Biochemist: The target is bacterial dihydrofolate reductase: MKIVIIVAVAQNGVIGRTNGEMPWHVKEDFQHFKQTTLGHPIIMGRKTFESLGKPLKGRKNIIVTRNENYKVEYDDVKIFLSLDEAIEYCRSKGEGKIFITGGGEIYRQAISLANEMIISYMKFDADGEVKFPEFSESDWKVISKEAREQFEIVTYERKN

The starting minibinder is: QSPEVIALLNDLDWLEYLLHDALFKRQRHRKEYGIGNDSPEISADIRELERAIKATTDRIKALQ

Predicted structure:
Amino acid sequence: MKIVIIVAVAQNGVIGRTNGEMPWHVKEDFQHFKQTTLGHPIIMGRKTFESLGKPLKGRKNIIVTRNENYKVEYDDVKIFLSLDEAIEYCRSKGEGKIFITGGGEIYRQAISLANEMIISYMKFDADGEVKFPEFSESDWKVISKEAREQFEIVTYERKN
Amino acid sequence: QSPEVIALLNDLDWLEYLLHDALFKRQRHRKEYGIGNDSPEISADIRELERAIKATTDRIKALQ
């Protein structure tokens, strides 16, 4: 099973705020995110899901939270107490590819597990307290770059 | 679904995402400054998004 991080990162490393607020809105990146993840499970933390507002259609939406009492009014959403449980659930279902979609704590855990990263590098700085984890570019091979007006999409593959 | 309806549904998804974000900002602003002290900018954004969602929804209905 391939584990893929997908993330948008500002020039200064910001990916969001601790309160769950997104410091920018780029329509083309939102569409890229939807198209790239279509038909595959997406795994995210509670705050990231709440910033989306509702499950994305055409894919399994999976929430990770430590809150045992967390519930949503969407029958097609799965909730797990850990990232490892969410990943194992997807593996047990025979999923070929899954996406890790945030936030900062989930990315910190996922970066040692992921096979690929799809990073949208925004062409601007943003105000925010949450940053994407540092990673060694010596561990990762760039396999493609795709320019857009406000960002560049860089796909990394783990060298292992 | 026609290609035009598909494009409008994608636009609607985007507008609903933006409205949810604006409502989230309003809720936090209210916690900090009180209900009687809404940001005029956040309030205007919400009204504009609600109008755009209605217009997009109405156009989808007209094409179906």
């Amino acid at each position: 099973m391939k584990i893929v991080i997908i993330v948008a990162v500002a020039q200064n490393g910001v990916i969001g705020r601790t309160n769950g607020e997104m410091p920018w809105h780029v329509k083309e990146d939102f569409q890229h995110f939807k198209q790239t993840t279509l038909g595959h499970p997406i795994i995210m933390g509670r705050k990231t899901f709440e910033s989306l507002g509702k499950p994305l259609k055409g894919r399994k939406n999976i929430i990770v939270t430590r809150n045992e009492n967390y519930k949503v009014e969407y029958d097609d959403v799965k909730i797990f107490l850990s990232l490892d449980e969410a990943i194992e659930y997807c593996r047990s279902k025979g999923e070929g590819k899954i996406f890790i979609t945030g936030g900062g704590e989930i990315y910190r855990q996922a970066i040692s597990l992921a096979n690929e990263m799809i990073i949208s590098y925004m062409k601007f700085d943003a105000d925010g307290e949450v940053k994407f984890p540092e990673f060694s570019e010596s561990d990762w091979k760039v396999i493609s770059k795709e320019a857009r007006e406000q960002f560049e999409i860089v796909t990394y593959e783990r060298k292992n | 679904q026609s290609p035009e309806v598909i494009a409008l549904l994608n636009d609607l998804d985007w507008l609903e995402y933006l409205l949810h974000d604006a409502l989230f900002k309003r809720q936090r602003h209210r916690k900090e400054y009180g209900i009687g002290n809404d940001s005029p900018e956040i309030s205007a954004d919400i009204r504009e998004l609600e109008r755009a969602i209605k217009a997009t929804t109405d156009r989808i209905k007209a094409l179906q």

Structural biologist: The structures and binding effects are all predictions, not measurements, and may be mistaken.

Biochemist: The first step puts asparagine in place of the binder's Lys25. What happens?

Structural biologist: It is predicted to impair binding. Lys25 rests against the target's Glu21, whereas the variant has no reliable pose. Losing a long, positive side chain beside that acid may be the cost.

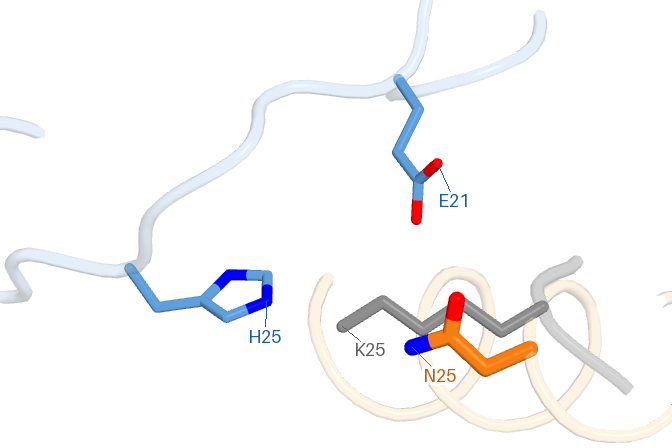
Asparagine (orange) in place of the binder's Lys25 (gray), with the target's Glu21 and His25 in blue. Each close-up shows one of several predicted models, with close polar atoms joined by dashes; the description keeps to bonds found in a majority of the models.

Biochemist: And alanine in place of Lys25?

Structural biologist: Predicted binding is greatly impaired, and the placement is again uncertain. Alanine favors helices, so lysine's reach or charge is probably what is missed. Lys25 stays.

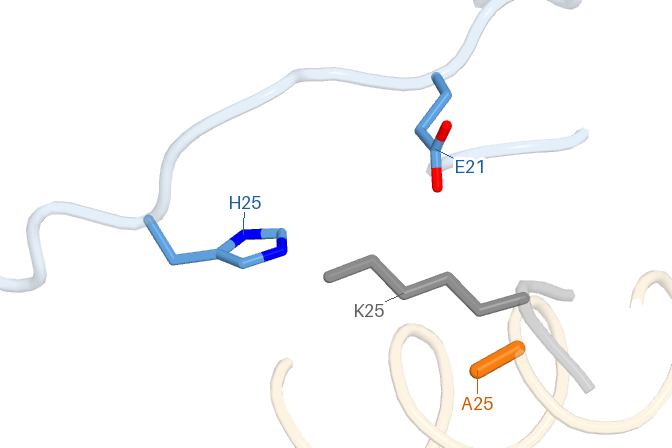
Alanine in place of Lys25, with the target's Glu21 and His25.

Biochemist: What about glycine in place of the binder's Leu18?

Structural biologist: That is predicted to impair binding severely. Leu18 lies against the target's His25, and without it no dependable pose emerges. Glycine removes that nonpolar surface and may also loosen the helix.

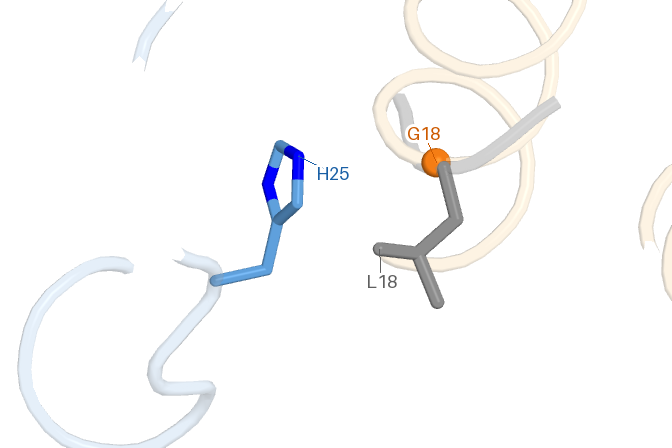
Glycine in place of Leu18, with the target's His25.

Biochemist: How does phenylalanine in place of the binder's His20 fare?

Structural biologist: Predicted binding hardly changes, so the start remains the running best. His20 hydrogen-bonds to the backbone of the target's Glu50 and touches Gly53. Phenylalanine instead lies along the target's Leu52, Gly53 and Lys54, while binder Tyr17 gains a hydrogen bond to target His25. The gains and loss may cancel.

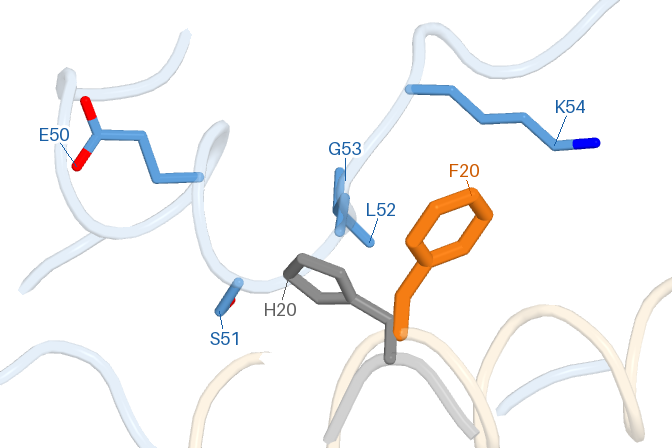
Phenylalanine in place of His20, with target residues Glu50 through Lys54.

Biochemist: And tyrosine in place of the binder's Phe24?

Structural biologist: Binding is expected to stay about level, and Phe24 remains. Phenylalanine touches the target's Glu21. Tyrosine also reaches its Asn19, Glu50 and Ser51 and hydrogen-bonds to the Asn19 backbone. The cost of stripping water from the hydroxyl might offset those additions.

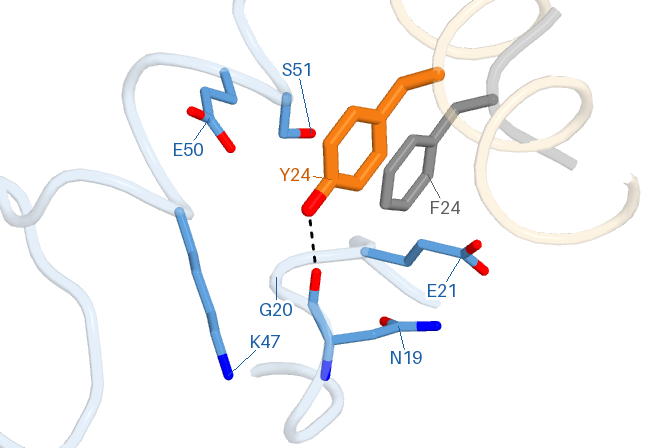
Tyrosine in place of Phe24, with the target's Asn19, Glu21, Glu50 and Ser51.

Biochemist: What does glutamine in place of the binder's His20 do?

Structural biologist: It is predicted to improve binding and becomes the running best. Glutamine trades the backbone bond with the target's Glu50 for packing along Leu52, Gly53 and Lys54. Binder Tyr17 gains a hydrogen bond to target His25, and binder Phe24 reaches target Glu50 and Ser51, although binder Lys25 leaves target Glu21. Phenylalanine at position 20 touches the same residues without benefit, so that packing alone doesn't explain the gain. A flexible, polar side chain may suit this spot better.

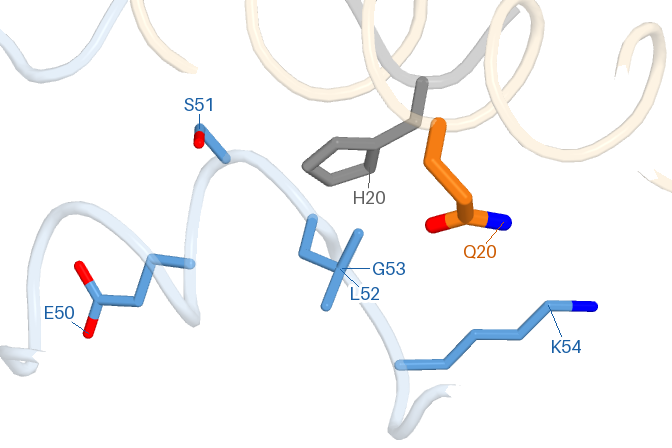
Glutamine in place of His20, with target residues Glu50 through Lys54.

Biochemist: With Gln20 carried forward, what about glutamate in place of the binder's Arg28?

Structural biologist: Predicted binding improves, making this the running best. Arginine touches the target's Asn19 and forms a salt bridge with its Glu21, while glutamate hydrogen-bonds to Asn19. Further along the helix, the binder's Asn10, Asp13 and Glu16 gain contacts with the target's Lys34, Phe30 and Lys57, respectively, though some packing on Lys34 and Gly53 goes. This wider adjustment may outweigh the lost salt bridge.

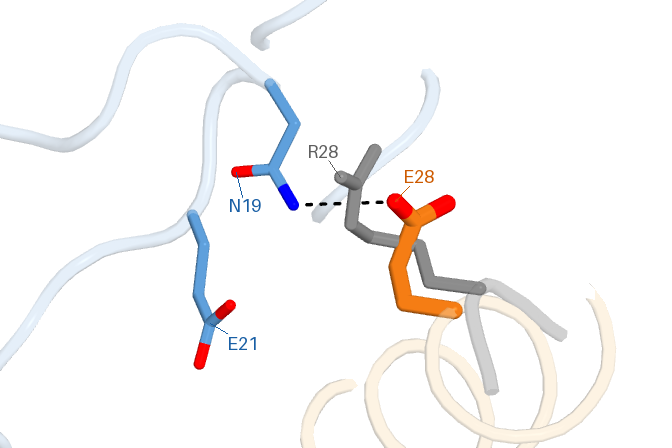
Glutamate in place of Arg28, with the target's Asn19 and Glu21.

Biochemist: Keeping Glu28 too, what follows from histidine in place of the binder's Asn10?

Structural biologist: The substitution is predicted to impair binding sharply. Asn10 hydrogen-bonds to the target's Lys34, and the bulkier ring may be unable to do likewise. The variant's pose is too uncertain to tell.

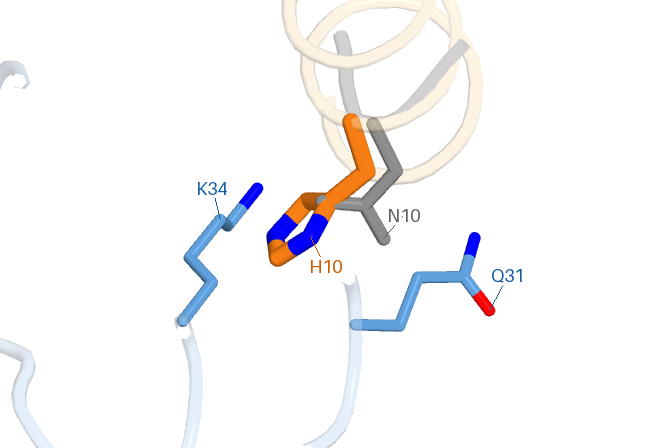
Histidine in place of Asn10, overlaid on the earlier design's pose, with the target's Gln31 and Lys34.

Biochemist: And alanine in place of the binder's Asp21?

Structural biologist: This step is predicted to improve binding, so Ala21 joins the running best. Aspartate touches and hydrogen-bonds to the target's His25, but sits near the target's Glu21, another negative charge. Alanine only grazes target His25 and Ser51. Relief from repulsion is probably worth more than the hydrogen bond.

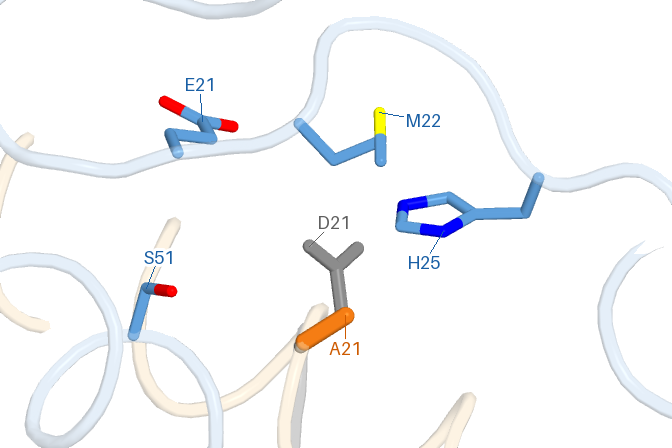
Alanine in place of Asp21, with the target's Glu21, Met22, His25 and Ser51.

Biochemist: How about tryptophan in place of the binder's Tyr17?

Structural biologist: Little change in binding is predicted, and Tyr17 stays. Both rings hydrogen-bond to the target's His25 and meet its Phe30. Tryptophan exchanges packing on His25 for the target's Leu52 and Leu56, apparently an even trade.

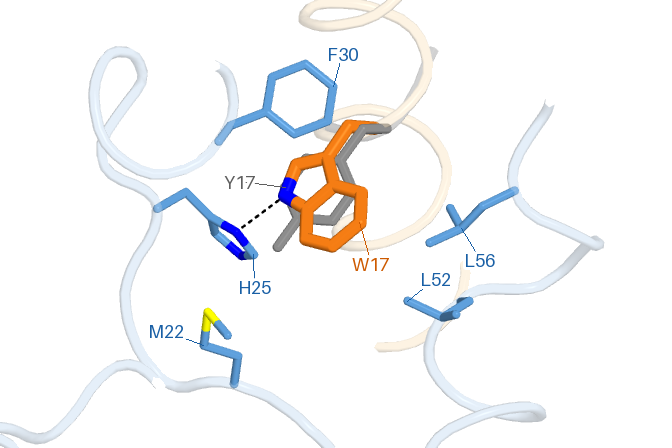
Tryptophan in place of Tyr17, with the target's His25, Phe30, Leu52 and Leu56.

Biochemist: What happens with leucine in place of the binder's Trp14?

Structural biologist: Modelled binding is greatly impaired. Trp14 spreads across the target's His25, Val26, Lys27 and Phe30, and the leucine variant cannot be placed with confidence. Leucine is probably too small to cover that patch.

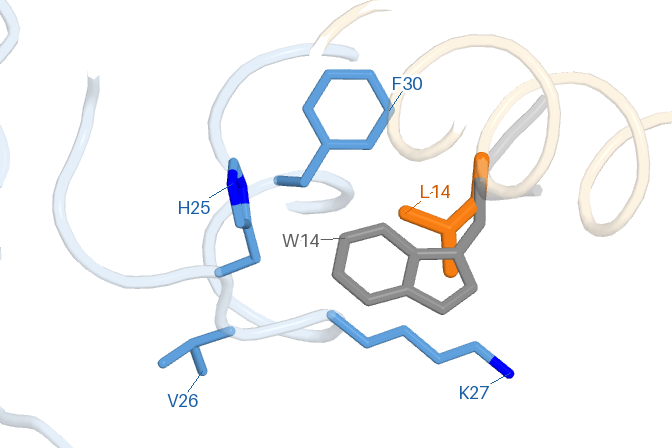
Leucine in place of Trp14, with the target's His25, Val26, Lys27 and Phe30.

Biochemist: And leucine in place of the binder's Phe24?

Structural biologist: It is predicted to impair binding heavily. In the running best, Phe24 spans the target's Asn19, Glu21, Glu50 and Ser51. Leucine retains only Glu21, and contacts shift elsewhere along the helix. Being hydrophobic seems insufficient without the ring's reach.

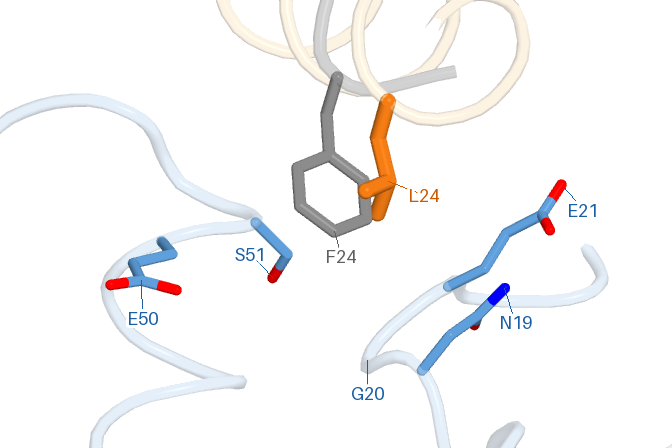
Leucine in place of Phe24, with the target's Asn19, Glu21, Glu50 and Ser51.

Biochemist: What about threonine in place of Phe24?

Structural biologist: Here too, predicted binding is severely impaired. Of the ring's partners, the short threonine touches only the target's Glu21. Branching next to the backbone may also suit the helix poorly.

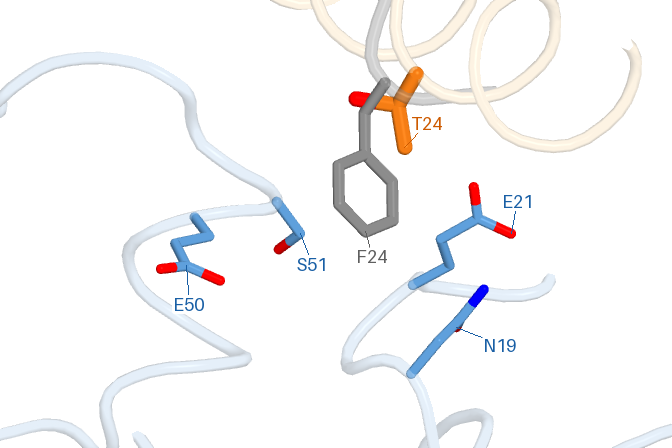
Threonine in place of Phe24, with the target's Asn19, Glu21, Glu50 and Ser51.

Biochemist: How does methionine in place of the binder's Trp14 compare with the running best?

Structural biologist: It is predicted to impair binding greatly. Methionine still meets the target's His25, Lys27 and Phe30 but misses Val26, and the binder's Asn10, Asp13 and Glu16 lose contacts too. Tryptophan's broad, rigid ring may seat this whole stretch of helix.

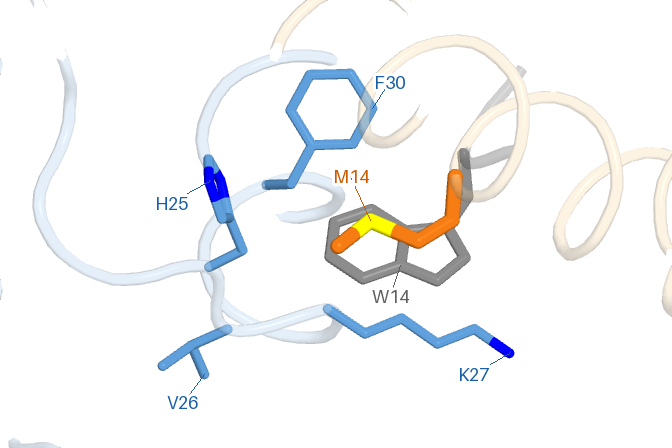
Methionine in place of Trp14, with the target's His25, Val26, Lys27 and Phe30.

Biochemist: And glutamine in place of the binder's Glu28?

Structural biologist: Computed binding is much the same, so Glu28 is retained. Glutamine rests against the target's Asn19 without glutamate's hydrogen bond, suggesting that neither that bond nor the negative charge is essential.

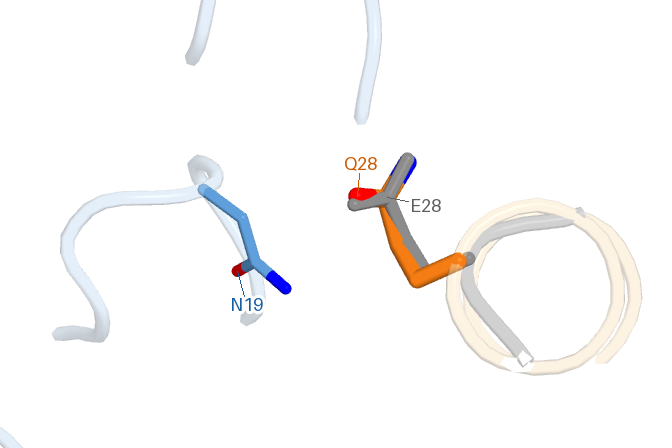
Glutamine in place of Glu28, with the target's Asn19.

Biochemist: What does valine in place of the binder's Tyr17 do?

Structural biologist: That is predicted to impair binding strongly. Valine still touches the target's Phe30 but loses both the packing and the hydrogen bond with its His25. Since tryptophan is tolerated, a large ring able to bond with His25 seems to matter.

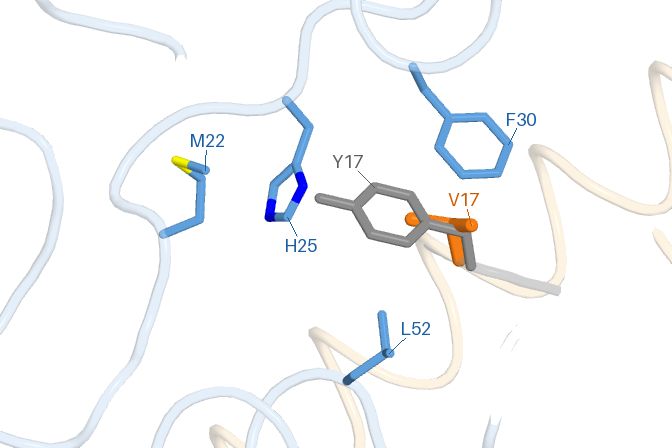
Valine in place of Tyr17, with the target's Met22, His25, Phe30 and Leu52.

Biochemist: How about glutamine in place of the binder's Leu9?

Structural biologist: Predicted binding is essentially unchanged, and Leu9 stays. Neither side chain makes lasting contact with the target, which probably explains the indifference.

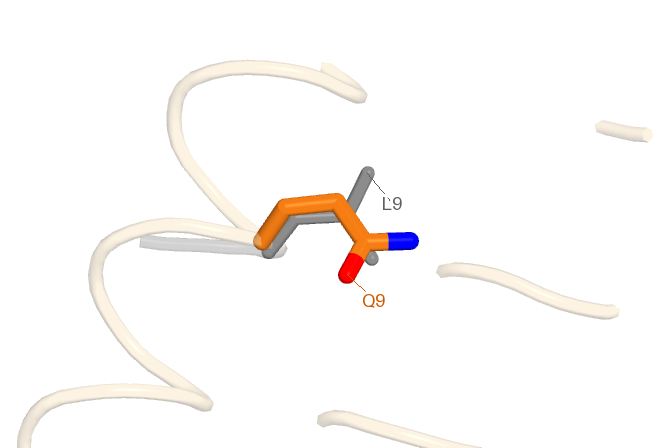
Glutamine in place of Leu9, with no target residue near enough to show.

Biochemist: And arginine in place of the binder's Phe24?

Structural biologist: It is predicted to impair binding severely. Arginine forms a salt bridge with the target's Glu21 and hydrogen-bonds to its Ser51 backbone, but loses the ring's packing on Asn19 and Glu50. Binder Glu16 also loses its salt bridge to target Lys57. The new polar contacts apparently cannot replace an aromatic ring.

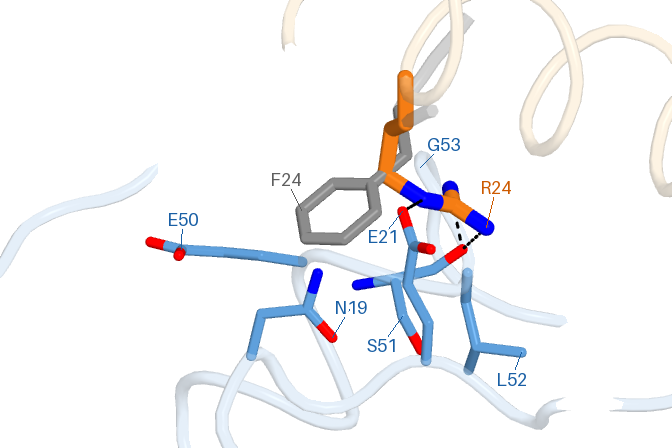
Arginine in place of Phe24, with the target's Asn19, Glu21, Glu50 and Ser51.

Biochemist: Which design comes out best overall?

Structural biologist: The one carrying Gln20, Ala21 and Glu28, which is predicted to bind far better than the start and has a confidently modelled interface: QSPEVIALLNDLDWLEYLLQAALFKRQEHRKEYGIGNDSPEISADIRELERAIKATTDRIKALQ

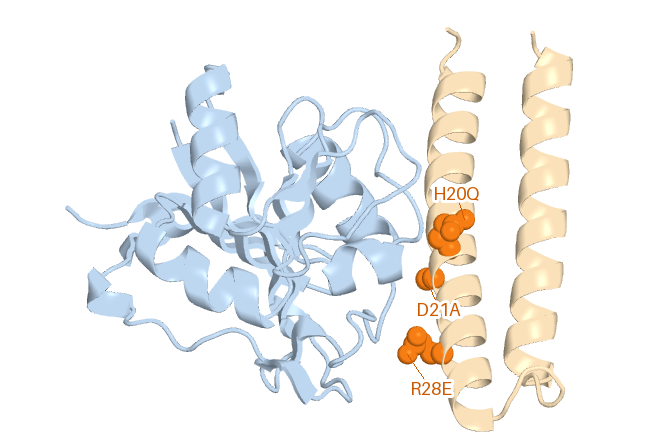
The final complex, with the target pale blue, the binder pale orange and side chains that differ from the start as orange spheres.

Biochemist: So what does this target want from a binder?

Structural biologist: The predictions favor aromatic anchors along the binder's first helix. Tryptophan at 14 covers the target's His25, Val26, Lys27 and Phe30. Tyrosine or tryptophan at 17 bonds to target His25 and meets Phe30. Phenylalanine at 24, matched by tyrosine in the starting design, spans the target's Asn19, Glu21, Glu50 and Ser51.

Around these, they favor keeping the binder's Asn10 and Leu18, and also Lys25, although its role is unclear. Glutamine suits position 20, small, neutral alanine suits 21, and glutamate or glutamine suits 28. The binder's Asp11, Asp13 and Glu16 pair with the target's Lys27, Lys34 and Lys57, though no substitution tests them directly.

The predictions argue against non-aromatic residues at the anchors, glycine at 18, histidine at 10, a short, neutral side chain at 25, and an acid at binder position 21 beside the target's Glu21. An extra hydrogen bond or salt bridge does not by itself promise better predicted binding.